# Fitting a nanobody to a mixed surface on a DUF3006 protein

How can one binder satisfy a surface that mixes oily and charged side chains? On this DUF3006 domain-containing protein from Psychrobacillus vulpis, a helix presents leucines and isoleucines among polar residues, beside a loop rich in glutamate. Covering the hydrophobic groups risks shutting their charged neighbours away from water.

Target sequence: MRKERSLVKWSKYTIDQFDKEIAVLLKYPEETEKLLLPRSQFNDTFQEGDIVHICKQNETYEIRQLKEETQHQKEKIQNLIEELKKNGGARHL

Starting nanobody: EVQLVESGGGLVQPGGSLRLSCAASGRLPTLGLLGWYRQAPGKGRELVAGIVISVGTIGYADSVKGRFTISRDNAKNTLYLQMNSLRPEDTAVYYCAFRDVAGYDNLEDSIYYWGQGTLVTVSS

Modelled complex:
């Protein structure tokens, strides 16, 4: 007996915006592709700015939080904020 | 590839106002710093005002706080700098720039996309 594995493609997205009924996702990192999913696909643990892994199989989506990558991205963003507050022009450009 | 085009520079008297615009050729990624820089003759380039796009945090250089206001129109992919109470020391070439940090693991590996600049001269 042999295990059959379907070809599954996981793609990374940033949660750009939660609207009333829609979650807007941007394909990470280039953000040139937009994916719209129902807001109900996301429970209360998801936040705007989270990096997620998404796989579509048939008519359903599987969504996984990428907590370590989200934290890394938050640290990069925090460093930009700190650079901005230190009057920017003093740092390497 | 993002291209940035500045406009709105010119000659203005001290105490005057100017509004700079920066049009982006395409949609900007949200993971980065979008801002205005300036370079006065014989000096280095300095950050004047910026927005960390994903979180909306805005900051200003001390020398322009209370006089300059940065803003964005997302629908038009346009960044603005309203410059009030202009002084002769504000004379510089003003650049719009985007520092893209998405897809770079190290902070120093991020790249800047620069506009060509617009000259602001403050003189009587």

All structures and binding outcomes here are computed predictions, not measurements. Residues are numbered sequentially along each chain, without an antibody numbering scheme. Each round mutates the binder and compares it with the best design so far.

## Round 1: Arg27Phe

Binder Arg27, in CDR1, only grazes target Leu26. Replacing it with phenylalanine is predicted to be harmful, and no reliable pose emerges. So faint a contact explains little, though losing a positive charge near an acidic loop may matter.

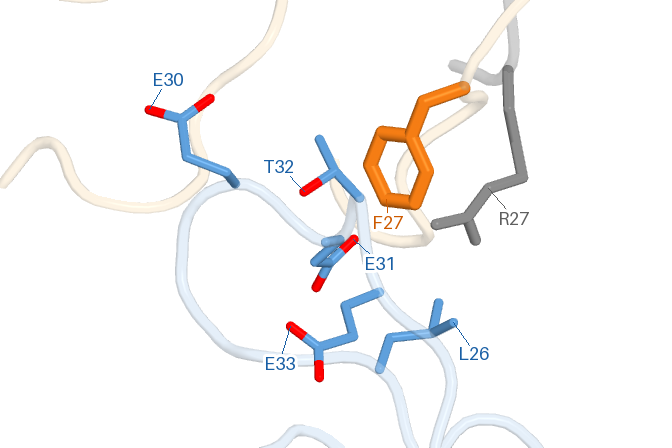
Arg27Phe beside target Leu26 and Glu30 to Glu33, with the old side chain gray, the new one orange and target residues blue. These views use one predicted model apiece and draw its polar contacts as dashes; the text goes by what most predictions agree on, which may be fewer bonds.

## Round 2: Val55Phe

In CDR2, Val55 rests against Ile77 and Ile81 of the target helix. The predicted effect of phenylalanine is strongly negative. The binder cannot be placed with confidence, perhaps because the ring is too bulky for this spot.

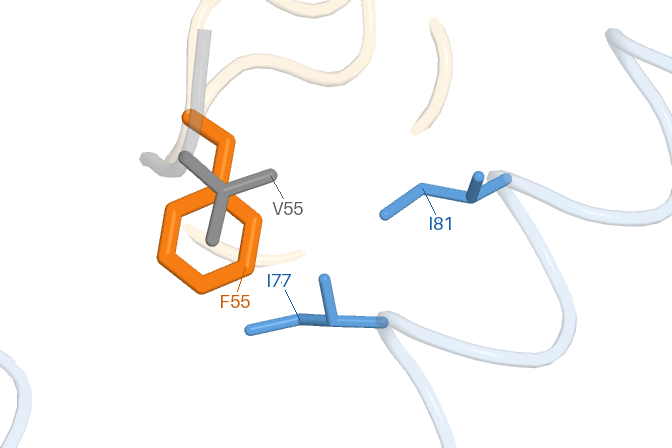
Val55Phe with target Ile77 and Ile81.

## Round 3: Val55Asn

The same valine, lying on target Ile77 and Ile81, becomes asparagine. This is predicted to be harmful, again leaving the pose uncertain. Asparagine is near valine in size but polar, so the position seems to need hydrophobicity as well as compactness.

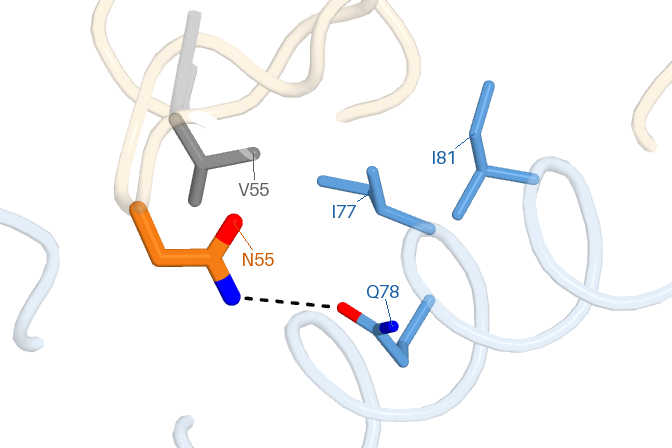
Val55Asn with target Ile77, Gln78 and Ile81.

## Round 4: Ala102Ser

Ala102 in CDR3 leans on target Pro29, and serine adds a hydroxyl to it. The predicted effect is negative, with no dependable pose. A proline ring may offer the hydroxyl too little in exchange for lost water.

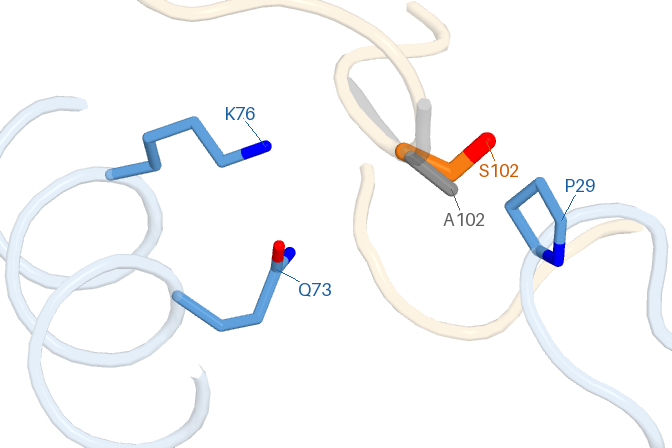
Ala102Ser, with the variant laid onto the earlier design's pose, near target Pro29, Gln73 and Lys76.

## Round 5: Tyr112Phe

Tyr112 in CDR3 touches Leu93, the target's last residue. Removing its hydroxyl is predicted to be harmless. Phe112 keeps no consistent target contact, suggesting that this position contributes little here. Without a gain, the starting design stays.

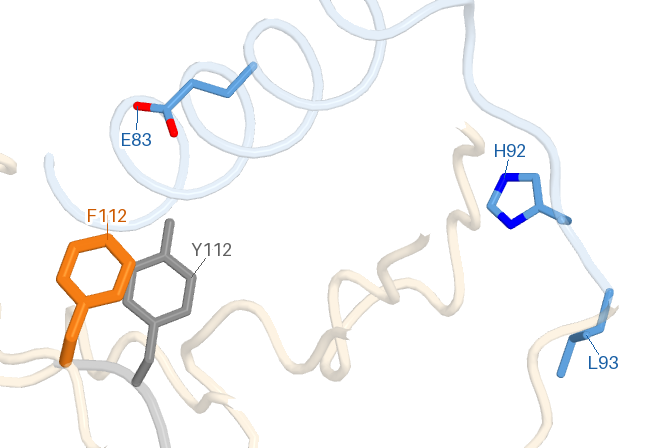
Tyr112Phe near target Glu83, His92 and Leu93.

## Round 6: Ser54Lys

Ser54 in CDR2 just brushes target Ile77. Lysine is predicted to be helpful and is carried forward. Lys54 forms a salt bridge with target Glu31 and lies against Ile77, probably suiting this boundary because its hydrocarbon stem ends in a charge. CDR1 also readjusts, gaining contacts with target Glu30 and Thr32 while releasing Tyr28 and Leu80.

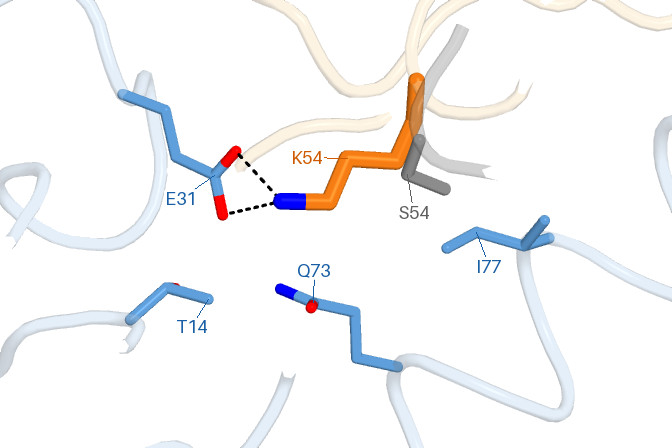
Ser54Lys with target Thr14, Glu31, Gln73 and Ile77.

## Round 7: Thr30Ser and Ala102Ser

Thr30 in CDR1 pairs backbones with target Glu30, and both touches and hydrogen-bonds to Glu31. Ala102 sits on target Pro29. Changing both to serine is predicted to be harmful. Ser30 retains only a hydrogen bond to Glu31, while Ser102 leaves Pro29 and skims target Lys76. Ala102Ser was unfavorable alone, so the cost of Thr30Ser is unclear.

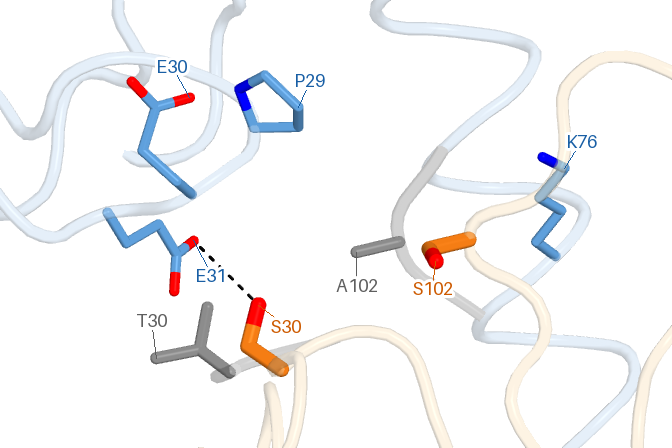
Thr30Ser and Ala102Ser with target Pro29, Glu30, Glu31 and Lys76.

## Round 8: Gly50Asn

Gly50 in CDR2 is in faint contact with target Leu84. For asparagine, the predicted effect is negative. Asn50 presses on Leu84 and the binder shifts position, suggesting that there is little room for an amide against this leucine.

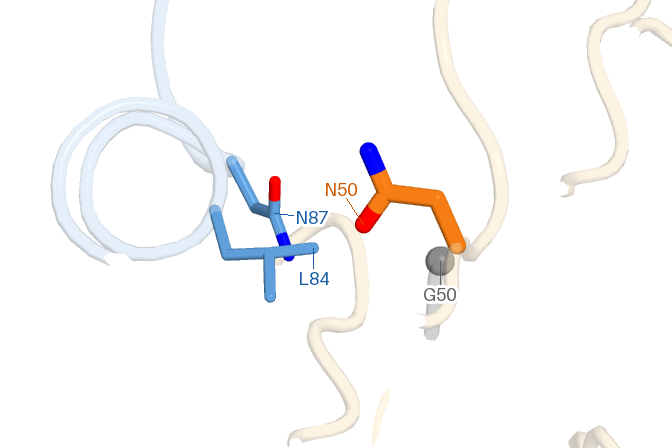
Gly50Asn with target Leu84 and Asn87.

## Round 9: Thr30His

Thr30, which holds target Glu30 and Glu31, becomes histidine. The swap is predicted to be harmless. His30 reproduces threonine's contacts, which plausibly explains the tie, although binder Ala102 also reaches Glu30. The mutation is not kept.

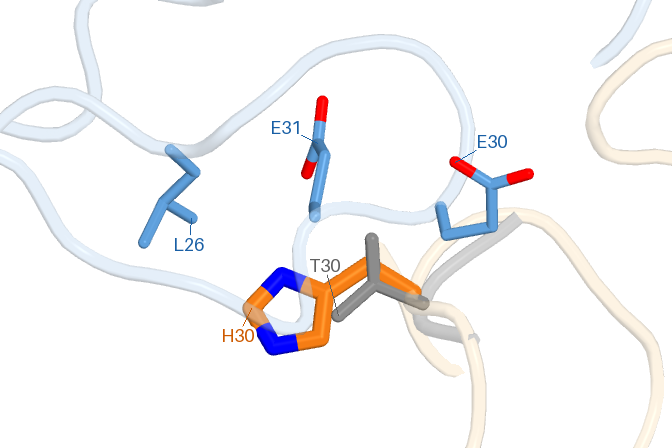
Thr30His with target Leu26, Glu30 and Glu31.

## Round 10: Arg99Gln

Arg99 in CDR3 makes a salt bridge with target Glu83. Neutral glutamine is predicted to be harmful. Gln99 only grazes target Leu80 and Arg91, and the bridge from binder Lys54 to Glu31 disappears too. The ion pair with Glu83 may help set the register of the wider interface.

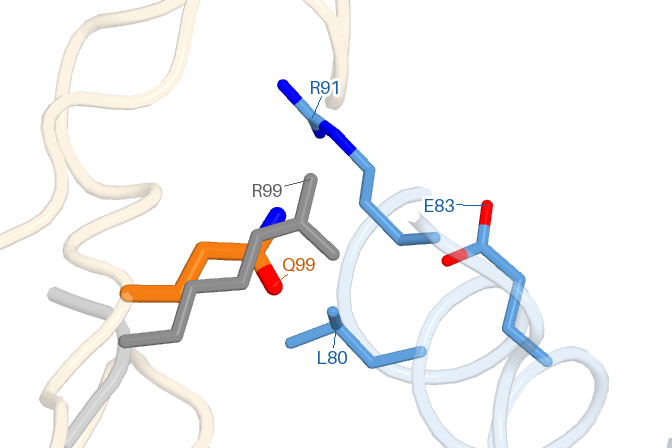
Arg99Gln with target Leu80, Glu83 and Arg91.

## Round 11: Thr30Arg

Arginine now replaces Thr30 against target Glu30 and Glu31. The predicted effect is positive, and this becomes the best design so far. Arg30 keeps the backbone bond to Glu30, lies across target Leu26 and forms salt bridges with Asp16 and Glu31. Length and charge together probably provide what threonine and histidine cannot. Elsewhere, binder Ile58 engages target Arg91 and Leu93, while Val55 lets go of Ile81.

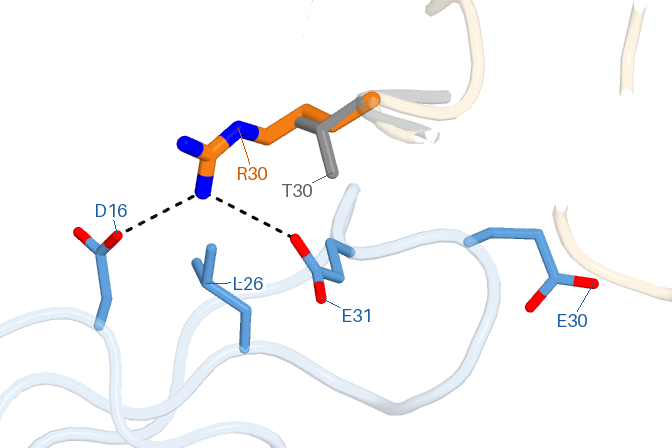
Thr30Arg with target Asp16, Leu26, Glu30 and Glu31.

## Round 12: Leu107Asn

Leu107 in CDR3 covers target Asn79 and Leu80. Asparagine here is predicted to be harmless. Asn107 instead touches target Lys76 and hydrogen-bonds to its backbone, perhaps offsetting the lost hydrophobic contact. Leucine stays.

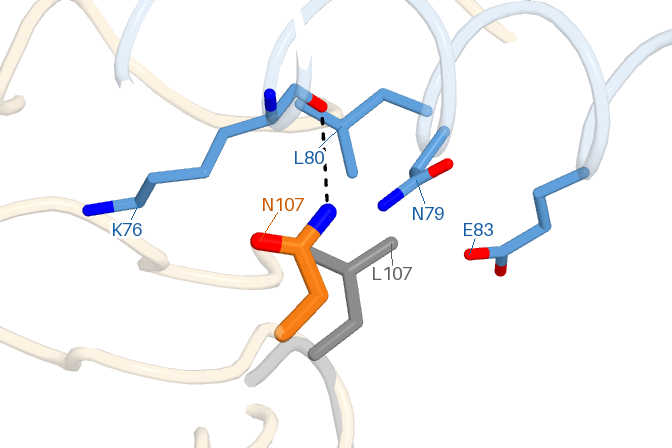
Leu107Asn with target Lys76, Asn79, Leu80 and Glu83.

## Round 13: Arg30Ser and Ile58Thr

Arg30 bridges target Asp16 and Glu31, while Ile58 in CDR2 pairs backbones with target Arg91 and touches Leu93. Serine and threonine in their places are predicted to be harmful. The pose moves, Ser30 has only hydrogen bonds to Glu31, and Thr58 scarcely reaches target Leu84. The lost salt bridges are a likely cause, but either mutation could contribute.

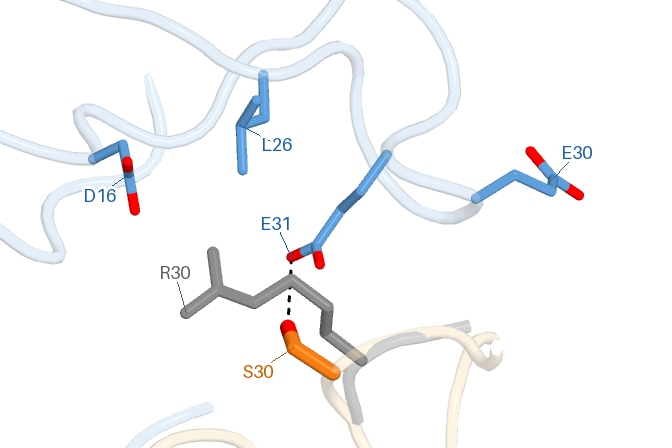
Arg30Ser with target Asp16, Leu26, Glu30 and Glu31.

## Round 14: Arg30Ser and Tyr104Arg

Serine again replaces Arg30 at the acidic patch, and arginine replaces CDR3 Tyr104, whose backbone hydrogen-bonds to target Lys76. The predicted effect is negative. Arg104 preserves that bond, but Ser30 cannot form arginine's salt bridges, and binder Lys54 loses its own with Glu31. Arg30Ser is the shared suspect in this round and the previous one, though it is not tested alone.

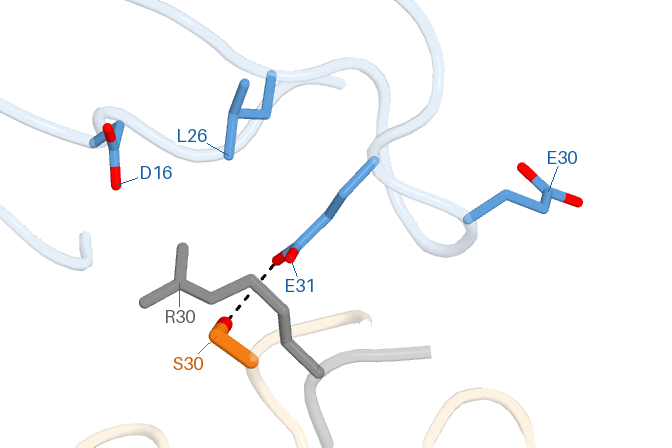
Arg30Ser beside target Asp16, Leu26, Glu30 and Glu31.

## Round 15: Val55Asn

Val55, now resting on target Ile77 alone, is changed to asparagine in the updated design. This is predicted to be harmful. Asn55 hardly meets Ile77 or Ile81, and binder Ile58 loses Arg91 and Leu93. As in round 3, an amide appears poorly matched to the isoleucines.

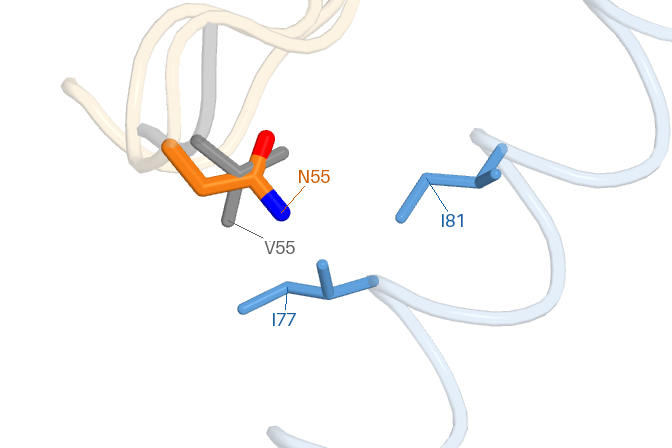
Val55Asn with target Ile77 and Ile81.

## Round 16: Leu31Ala and Tyr104Gln

Leu31 in CDR1 contacts target Gln73 and Ile77, and Tyr104 binds Lys76 through its backbone. Together, alanine and glutamine are predicted to be helpful, and both are kept. Ala31 largely withdraws, while Gln104 retains the backbone bond. Binder Leu33 and Arg99 regain target Leu80, and Val55 regains Ile81, although Ile58 loses Arg91 and Leu93. Smaller side chains may let the helix settle better, but neither mutation can be credited separately.

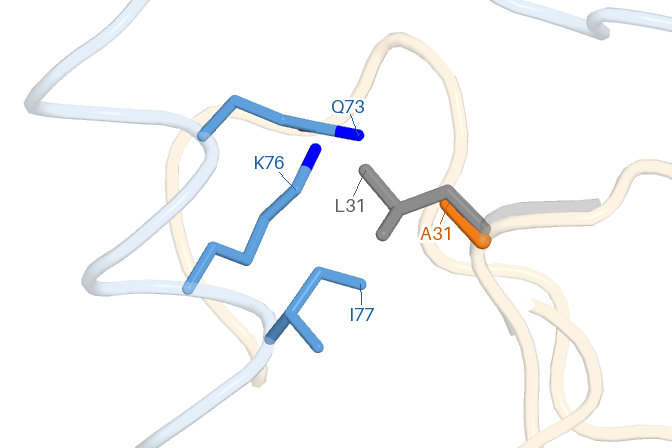
Leu31Ala with target Gln73, Lys76 and Ile77.

## Round 17: Val55Thr and Leu107Asn

Val55 sits on target Ile81, and Leu107 spans target Lys76, Asn79, Leu80 and Glu83. With threonine and asparagine respectively, the predicted effect is negative. Thr55 merely brushes the isoleucines, and Asn107 finds no lasting partner. Polarity at position 55 may again be costly, but Leu107 has more contacts to lose than in round 12, so the cause remains unresolved.

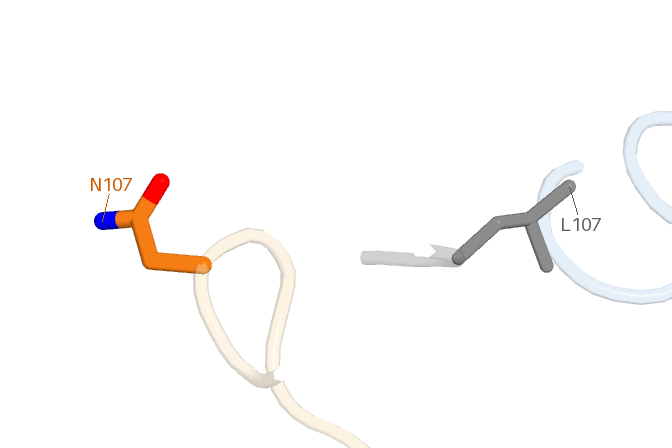
Leu107Asn, with the old binder laid onto the new pose and no target residue near enough to draw.

## What this target wants from a binder

The best design overall comes from round 16 and carries Thr30Arg, Leu31Ala, Ser54Lys and Tyr104Gln. It is predicted to be a large improvement on the start, with a confidently modelled interface.

Final nanobody: EVQLVESGGGLVQPGGSLRLSCAASGRLPRAGLLGWYRQAPGKGRELVAGIVIKVGTIGYADSVKGRFTISRDNAKNTLYLQMNSLRPEDTAVYYCAFRDVAGQDNLEDSIYYWGQGTLVTVSS

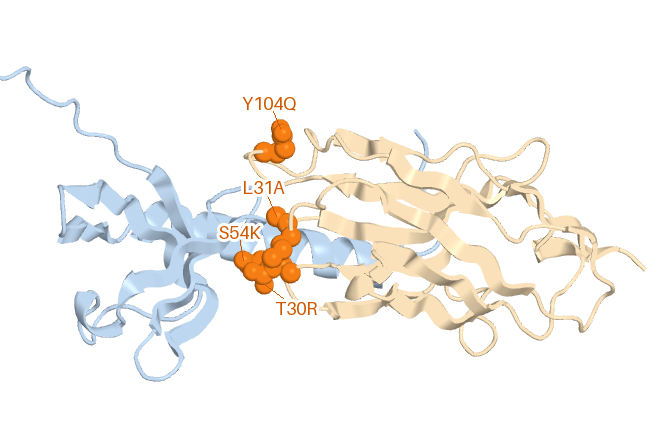
The final complex, with the target pale blue, the binder pale orange and side chains that differ from the start as orange spheres.

The predictions favor long, positively charged side chains facing the target's acids: binder Arg30 for Asp16 and Glu31, Lys54 for Glu31, and Arg99 for Glu83. Arg27, which meets target Thr32 in the final model, also appears worth keeping.

Along the helix, they favor modest hydrophobic groups. Binder Leu33, Val52 and Val55 cover target Leu80, Ile81 and Leu84, with Leu107 alongside. Binder positions 101 and 104 hold target Lys76 through their backbones, and the smaller Ala31 and Gln104 are favored as a pair.

The predictions argue against a bulky or polar residue at binder position 55, an amide replacing Gly50, a hydroxyl added to Ala102 and the loss of Arg99's charge. The preferred surface is compact and nonpolar over the helix's leucines and isoleucines, with positive charges reaching the acids around them.